User: How can a small helical binder grip a site where exposed nonpolar side chains lie right beside charged ones, including a cluster of arginines? The target is the medium/long-chain acyl-CoA thioesterase YigI from Pseudomonadota.

Target: MTAAAPDPTALRERVAASLARQGMMRHLGVRLVDVAPGTVTLALPYSDKVTQQQDGFHGGAMGALADIAGGYAGLTVAPDGMEVTTVEYKINFLAAFQDGELLAIGRVVRAGRRIIVTTAELVHVAPDGTRSPCAVMQQTLVPVPKTY

Starting minibinder: SNEEEKLVAEAIEETIELVDEIDEELEDADDVEVDVAIIKGLEKKYEAAKNPAVKEIYQNQINAFILRVEEFLANQ

This is the structural model for those sequences.
Amino acid sequence: MTAAAPDPTALRERVAASLARQGMMRHLGVRLVDVAPGTVTLALPYSDKVTQQQDGFHGGAMGALADIAGGYAGLTVAPDGMEVTTVEYKINFLAAFQDGELLAIGRVVRAGRRIIVTTAELVHVAPDGTRSPCAVMQQTLVPVPKTY
Amino acid sequence: SNEEEKLVAEAIEETIELVDEIDEELEDADDVEVDVAIIKGLEKKYEAAKNPAVKEIYQNQINAFILRVEEFLANQ
């Protein structure tokens, strides 16, 4: 990446506009917490919309959250006029939780004009504020021309 | 599977290297020309790969670059 980092407000607006188009994330109550060059933090609150059969956060919901955290981290370094698409990701679930919320922290590992590698960490935040590791993810993205 | 995961990770690193080499070599080419060269390089890796998970990774990458080309052409 050879361009200067854009204004943080512009980066947040870019990510927020993309996130607002995701009906699934709106339905689940996902919030945009923070945006900086190469990193994005999202939050997913615990609710009956995200539970698996033993009342923990569903692995699919955790995967979706990690995917978009890494994806949006990549979007902050993707060329103007681009969205990102996931080629693949791998997630490892480390622990289960049944309350509070998950923070997903996406980070760019390698930025390129045509391929971007990211990671995400999911952290459980208990109602009392206690933080615990929840999942880790690695992801490959390809920027694609935006169609909206 | 740890063995298969290692092969997939290696394939991703090989793709990154391929993309970087082509991007640098064709620095003055437009995005479509570069992406087509990348697709051709990935097709060779796909054909050479023996592990199904590795072949699937290369196929997914090829599909993503085809999408890029299609979108670039549609915006002309």
């Amino acid at each position: 990446m050879t361009a200067a980092a854009p204004d943080p407000t512009a980066l947040r607006e870019r990510v927020a506009a993309s996130l607002a188009r995701q009906g699934m994330m709106r339905h689940l109550g996902v919030r945009l917490v923070d945006v900086a060059p190469g990193t994005v933090t999202l939050a997913l609150p615990y609710s009956d919309k995200v539970t698996q059969q033993q009342d923990g956060f569903h692995g699919g919901a955790m995967g979706a959250l990690a995917d978009i955290a890494g994806g949006y981290a990549g979007l902050t370094v993707a060329p103007d006029g681009m969205e990102v698409t996931t080629v693949e990701y791998k997630i490892n679930f480390l622990a289960a939780f049944q309350d509070g919320e998950l923070l997903a922290i996406g980070r760019v590992v390698r930025a390129g004009r045509r391929i971007i590698v990211t990671t995400a960490e999911l952290v459980h935040v208990a109602p009392d504020g206690t933080r615990s590791p929840c999942a880790v993810m690695q992801q490959t993205l390809v920027p694609v021309p935006k169609t909206y | 599977s740890n063995e298969e995961e290692k092969l997939v990770a290696e394939a991703i690193e090989e793709t990154i290297e391929l993309v970087d080499e082509i991007d640098e070599e064709l620095e003055d080419a437009d995005d479509v020309e570069v992406d087509v060269a990348i697709i051709k390089g990935l097709e060779k890796k796909y054909e050479a790969a023996k592990n199904p998970a590795v072949k699937e990774i290369y196929q997914n990458q090829i599909n993503a670059f085809i999408l890029r080309v299609e979108e670039f052409l549609a915006n002309q």

Expert: It has to cover nonpolar surface while leaving charges paired or in water. Every structure and outcome here comes from computation, and none from a binding measurement. Positions up to 76 below are the binder's, and higher numbers are the target's.

User: What happens with Ile12→Asn, Asp23→Gln and Arg68→Trp?

Expert: Ile12 rests on the target's Glu88, and Asp23 pairs with Arg114. Arg68 lies along Val142 to Val144 and hydrogen-bonds to the Pro143 backbone. The mutant is predicted to impair binding. It has no reliable pose, so the cause stays open.

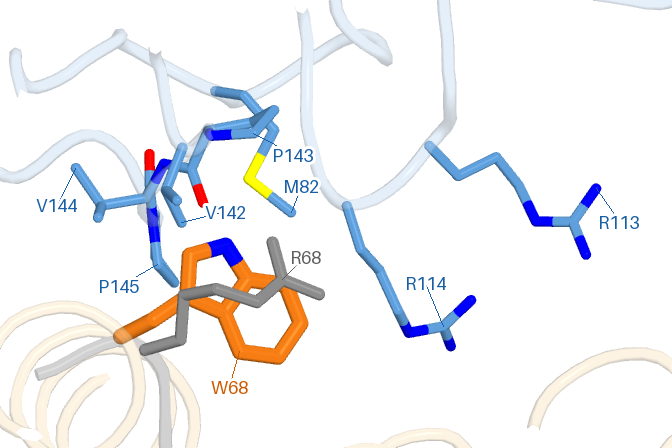
Arg68→Trp overlaid on the earlier pose near Arg114 and Pro143, with the old side chain gray, the new one orange and target residues blue. Throughout, dashed lines are the polar contacts of just the one model drawn; only those that persist from model to model count as bonds in the text.

User: And Asp23→Phe, Asp35→Asn, Phe65→Arg and Glu71→Leu?

Expert: Both aspartates pair with Arg114, Phe65 covers Arg114 and Val142, and Glu71 meets Pro145 and Thr147. This mutant comes out far behind in the prediction. Its placement is uncertain, but removing two acids and adding a positive charge near Arg114 plausibly hurts.

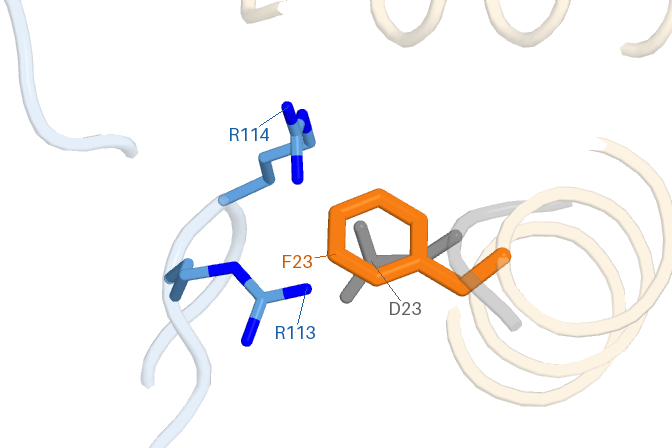
Asp23→Phe overlaid on the earlier pose beside Arg113 and Arg114.

User: What about Val19→Tyr, Asp23→Trp and Arg68→Gln?

Expert: Val19 touches Arg114 and Ile115, Asp23 bridges to Arg114, and Arg68 bonds to Pro143. The set is computed to be strongly unfavorable. No dependable pose emerges, though two large rings may crowd the target's loop.

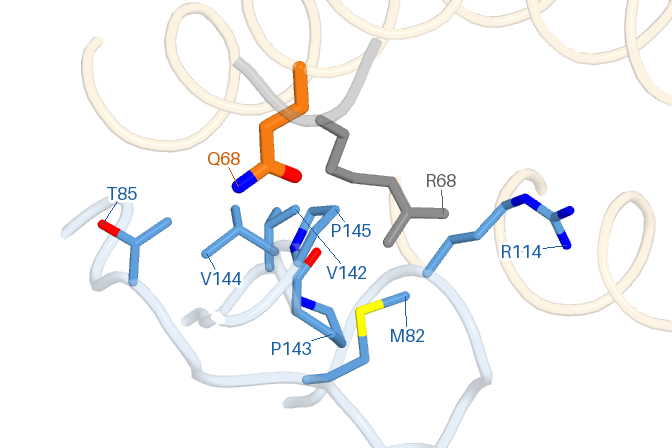
Arg68→Gln overlaid on the earlier pose near Pro143 and Val144.

User: How do Asn60→Lys, Glu71→Leu and Asn75→Gln fare?

Expert: Asn60 grazes Val87, Glu71 lies on Pro145 and Thr147, and Asn75 brushes Pro145 and Lys146. The mutant is predicted to improve binding greatly and becomes the best design so far. Leu71 keeps the old contacts and adds Val144, while Lys60 and Gln75 stay marginal and Ile12 leaves Glu88. Leucine probably suits this largely nonpolar stretch better than a carboxylate, although its effect is not isolated.

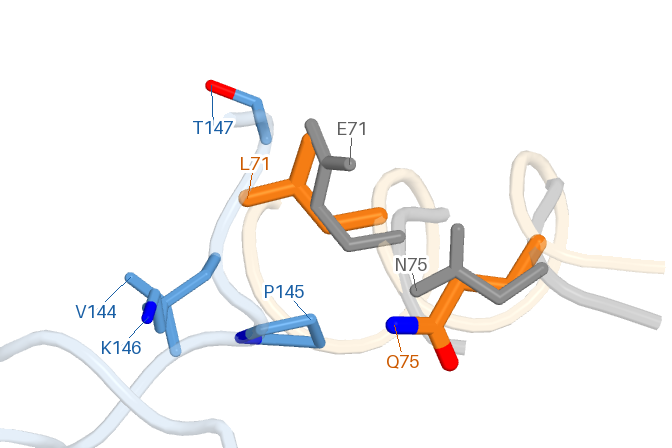
Glu71→Leu and Asn75→Gln with Val144, Pro145, Lys146 and Thr147.

User: From there, what do Ile16→Asp, Val19→Gln and Ala64→Phe do?

Expert: Ile16 sits against Arg110 and Ile115, Val19 against Arg114, and Ala64 against Val142. Together the substitutions are predicted to be very damaging. Without a trustworthy pose, lost nonpolar packing on helix 1 and crowding at position 64 are only possibilities.

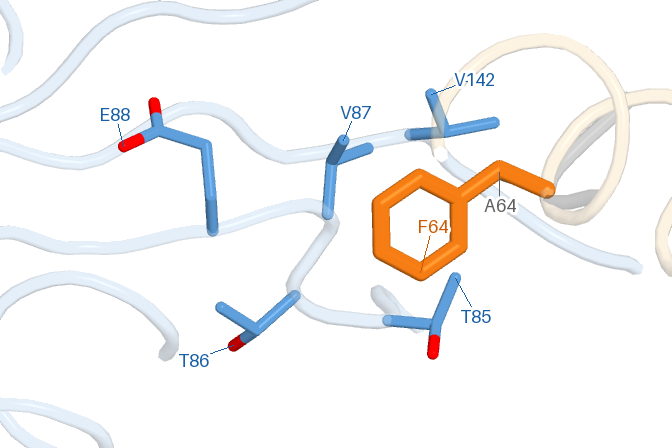
Ala64→Phe overlaid on the earlier pose near Thr85, Val87 and Val142.

User: And Asp23→Glu with Asp28→Gly?

Expert: Asp23 now pairs with Arg113 and Arg114, while Asp28, in a loop, has no lasting target contact. The pair is computed to be favorable and is carried forward. Glu23 lies against Arg114 and keeps that salt bridge, but not the one to Arg113. The longer side chain may help, or Gly28, still off the interface, may relax the binder's loop.

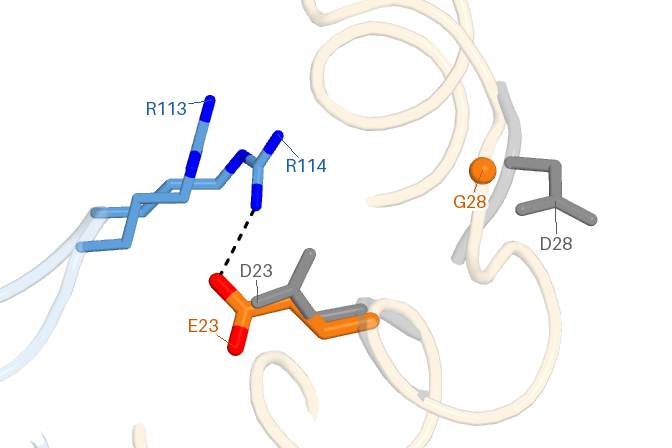
Asp23→Glu and Asp28→Gly, shown with Arg113 and Arg114.

User: What about Glu5→Asp with Glu23→Asp?

Expert: Glu5 forms a salt bridge with Lys90, and Glu23 with Arg114. Shortening both is predicted to be tolerated, with essentially no change, so the best design so far stands. Asp5 still reaches Lys90, and Asp23 pairs with Arg113 and Arg114. Either acid seems able to serve at these positions.

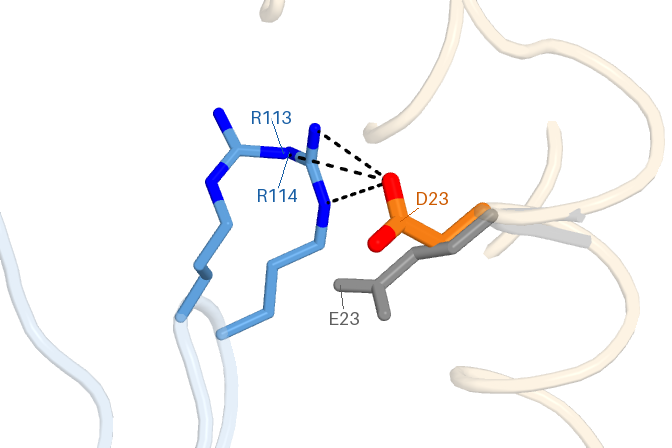
Glu23→Asp beside Arg113 and Arg114.

User: How about Val34→Ile and Asp35→Asn?

Expert: From helix 2, Val34 presses on Arg114 and Asp35 pairs with its charge. The prediction puts this mutant far behind, with no reliable pose. Asparagine cannot form the salt bridge, and isoleucine needs more room, so either modest change could disturb the fit around Arg114.

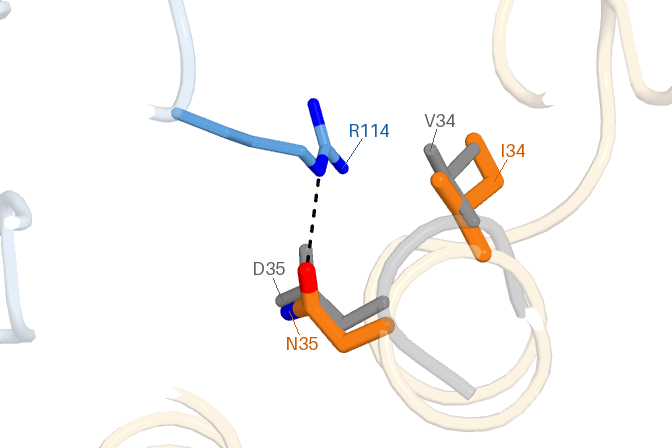
Val34→Ile and Asp35→Asn beside Arg114.

User: What follows from Val34→Asp, Lys60→Tyr and Leu71→Tyr?

Expert: Val34 contacts Arg114, Lys60 skims Val87 and Glu88, and Leu71 covers Val144, Pro145 and Thr147. The mutant is predicted to impair binding severely. Its geometry is unresolved, but aspartate may be a poor replacement for valine's packing, and the tyrosines may not fit.

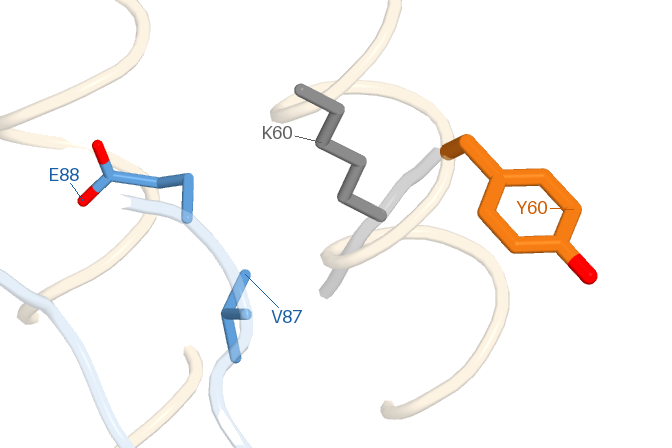
Lys60→Tyr overlaid on the earlier pose near Val87 and Glu88.

User: And Ile16→Asp with Phe72→Met?

Expert: Ile16 meets Arg110 and Ile115, while Phe72 rests on Met82 and Pro145. This pair is computed to be highly unfavorable and cannot be placed confidently. Both mutants containing Asp16 fare badly, hinting that a charge against Ile115 is costly even with Arg110 nearby, though neither tests it alone.

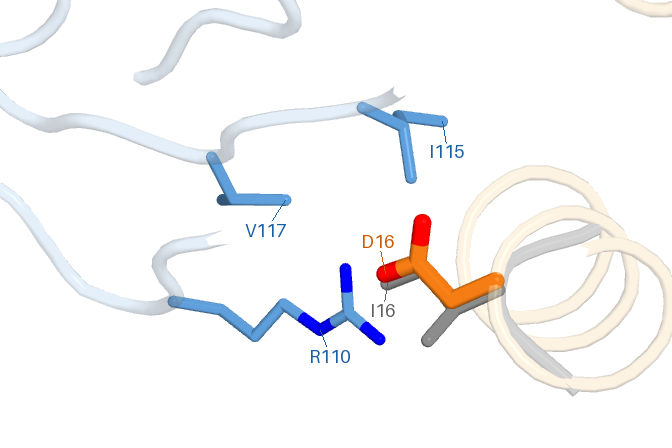
Ile16→Asp overlaid on the earlier pose near Arg110, Ile115 and Val117.

User: What do Glu5→Asp and Arg68→Asp do?

Expert: Glu5 pairs with Lys90. Arg68 sits close to the like-charged Arg114, touches Val144 and bonds to the Pro143 backbone. The mutant comes out far behind in the prediction and lacks a dependable pose. Since Asp5 is tolerated in an earlier mutant, suspicion falls on Asp68. Arginine's reach and hydrogen bond apparently outweigh any repulsion.

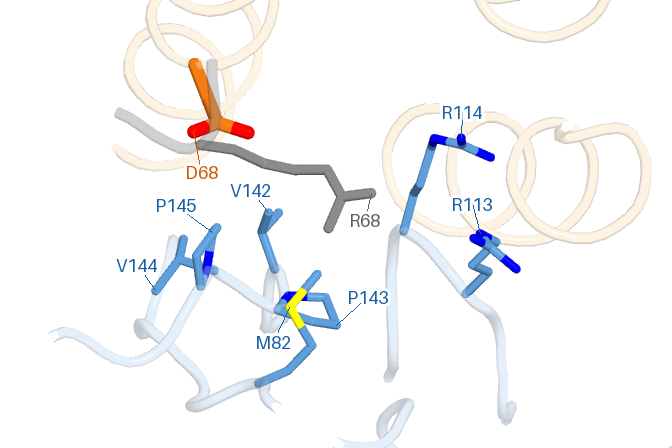
Arg68→Asp overlaid on the earlier pose near Arg114, Pro143 and Val144.

User: How about Asp31→Tyr with Ala64→Phe?

Expert: Asp31 bridges to Arg113 and Arg114, and Ala64 faces Val142. These substitutions are predicted to be severely damaging. No pose is convincing, so lost charge pairing and excess bulk both remain candidate causes.

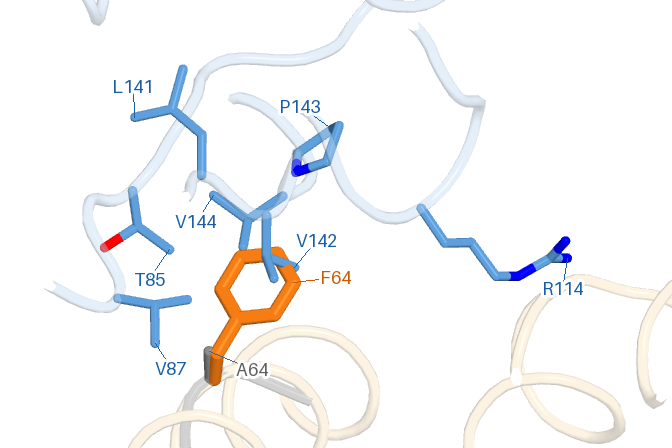
Ala64→Phe overlaid on the earlier pose near Val87 and Val142.

User: And Leu26→Gly, Ala29→Glu, Ile57→Leu and Gln61→Phe?

Expert: Leu26 and Ala29 make no steady target contact, Ile57 leans on Glu88, and Gln61 just reaches Val87. The mutant is predicted to be advantageous and becomes the best design so far. Phe61 spreads over Val87, Ile115, Thr140 and Val142, and Ile12 regains Glu88. Leu57 only grazes the target, while Gly26 and Glu29 stay clear. The ring's cover of a mostly nonpolar patch is the likeliest reason, though all four substitutions share the result.

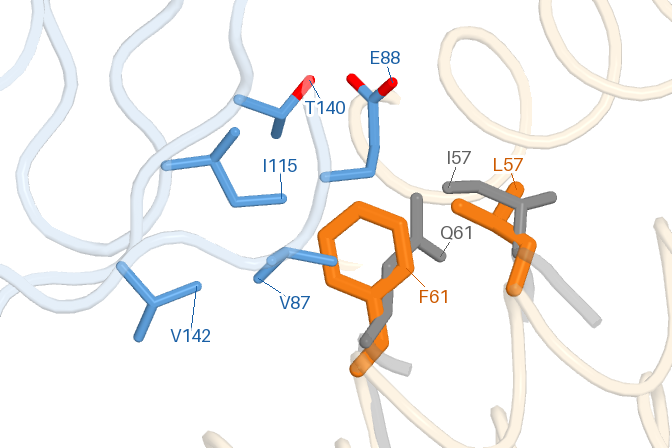
Gln61→Phe and Ile57→Leu with Val87, Glu88, Ile115, Thr140 and Val142.

User: What about Val34→Phe with Arg68→Tyr?

Expert: Both original residues touch Arg114, and Arg68 also runs along Val142 to Val144. The pair is computed to be very unfavorable. Phe34 still meets Arg114, and Tyr68 hydrogen-bonds to it while touching Met82, Val144 and Pro145. However, the Pro143 backbone bond disappears, Glu23 loses Arg114, and Phe72 leaves Met82. The rings seem to displace more useful interactions.

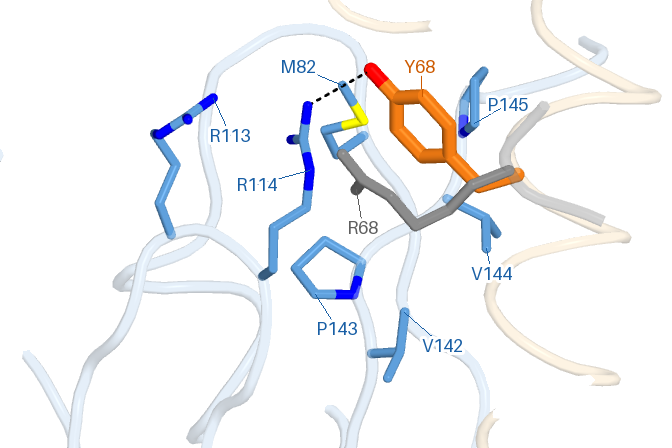
Arg68→Tyr near Met82, Arg114, Pro143 and Pro145.

User: How do Glu23→Asp and Phe65→Glu fare?

Expert: Glu23 pairs with Arg114, and Phe65 covers Arg114 and Val142. This mutant is predicted to impair binding sharply. Both new acids bridge to Arg114, but the binder shifts: Val19 leaves Ile115, and Glu17 replaces Asp20 as the partner of Arg110. Given the earlier tolerance of Asp23, a salt bridge probably cannot replace the packing of Phe65.

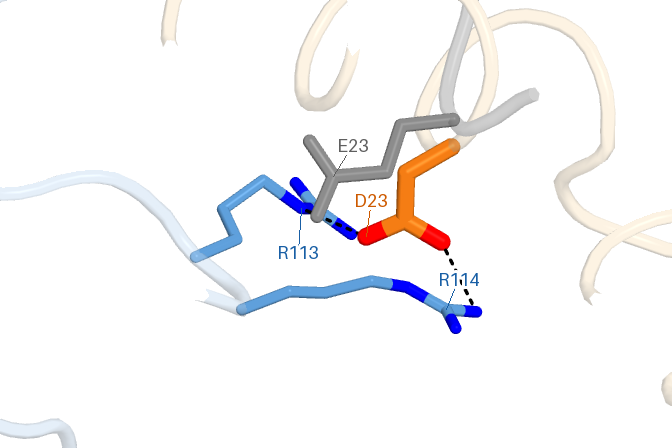
Glu23→Asp with Arg113 and Arg114.

User: And Val19→Leu with Ala64→Phe?

Expert: Val19 contacts Arg114 and Ile115, and Ala64 contacts Val142. In the prediction, this pair comes out far behind. Leu19 retains only Ile115, while Phe64 reaches Thr85, Val87 and Val142. The added contacts do not explain the drop, but every mutant with Phe64 fares badly, suggesting that the ring is too large here.

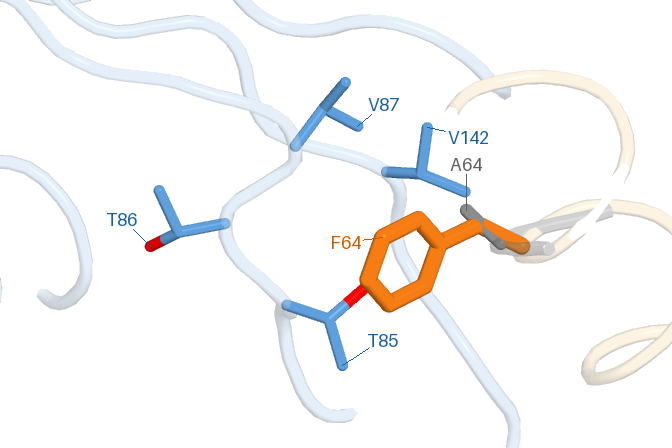
Ala64→Phe near Thr85, Val87 and Val142.

User: What happens with Ile12→Leu and Arg68→Asn?

Expert: Ile12 rests on Glu88, and Arg68 lines the strand around Pro143, bonding to its backbone. The substitutions are predicted to be highly damaging. Leu12 moves to Thr140, Asn68 makes only glancing contact without that bond, and Phe72 loses Met82 and Pro145. Although Gln75 gains a backbone bond to Lys146, asparagine is probably too short to hold this part of helix 3 in place.

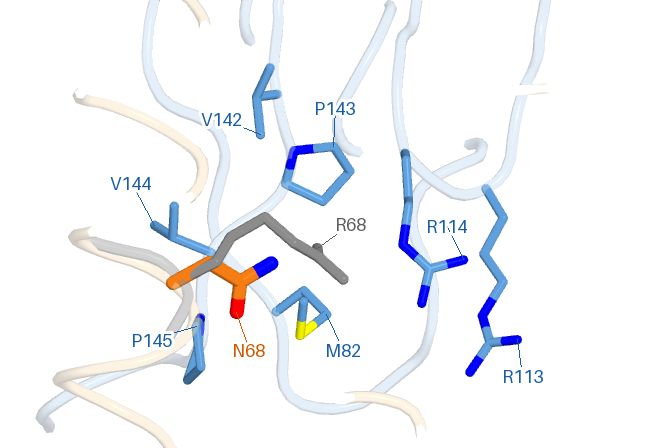
Arg68→Asn near Met82, Pro143, Val144 and Pro145.

User: Which design is best overall?

Expert: It combines Asp23→Glu, Leu26→Gly, Asp28→Gly, Ala29→Glu, Ile57→Leu, Asn60→Lys, Gln61→Phe, Glu71→Leu and Asn75→Gln. It comes out far ahead of the start in the prediction, with a confidently modelled interface.

Final sequence: SNEEEKLVAEAIEETIELVDEIEEEGEGEDDVEVDVAIIKGLEKKYEAAKNPAVKELYQKFINAFILRVELFLAQQ

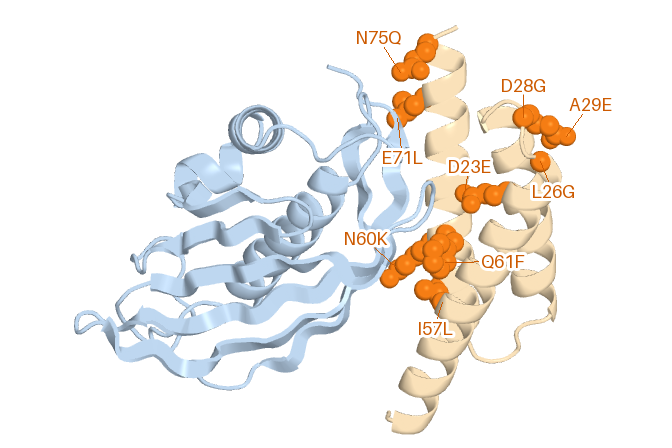
The final complex, with the target pale blue, the binder pale orange and side chains that differ from the start as orange spheres.

User: So what does this target want from a binder?

Expert: The predictions favor surrounding the target's Arg114 with both charge and packing: acids at binder positions 23, 31 and 35, and nonpolar contact from Val19, Val34 and Phe65. Either acid seems acceptable at 23. Nearby, Asp20 pairs with Arg110 and Ile16 covers Ile115.

Along the target's strands, they favor a mostly nonpolar face on helix 3, with phenylalanines at 61, 65 and 72, leucines at 67 and 71, and a small alanine at 64. Arg68 supplies length and a hydrogen bond to the Pro143 backbone.

Because the substitutions come in groups, rules for single positions are inferences. The predictions argue against removing the acids around Arg114, putting charge at 16 or 65, adding bulk at 19, 34 or 64, and replacing Arg68 merely because another positive charge lies close.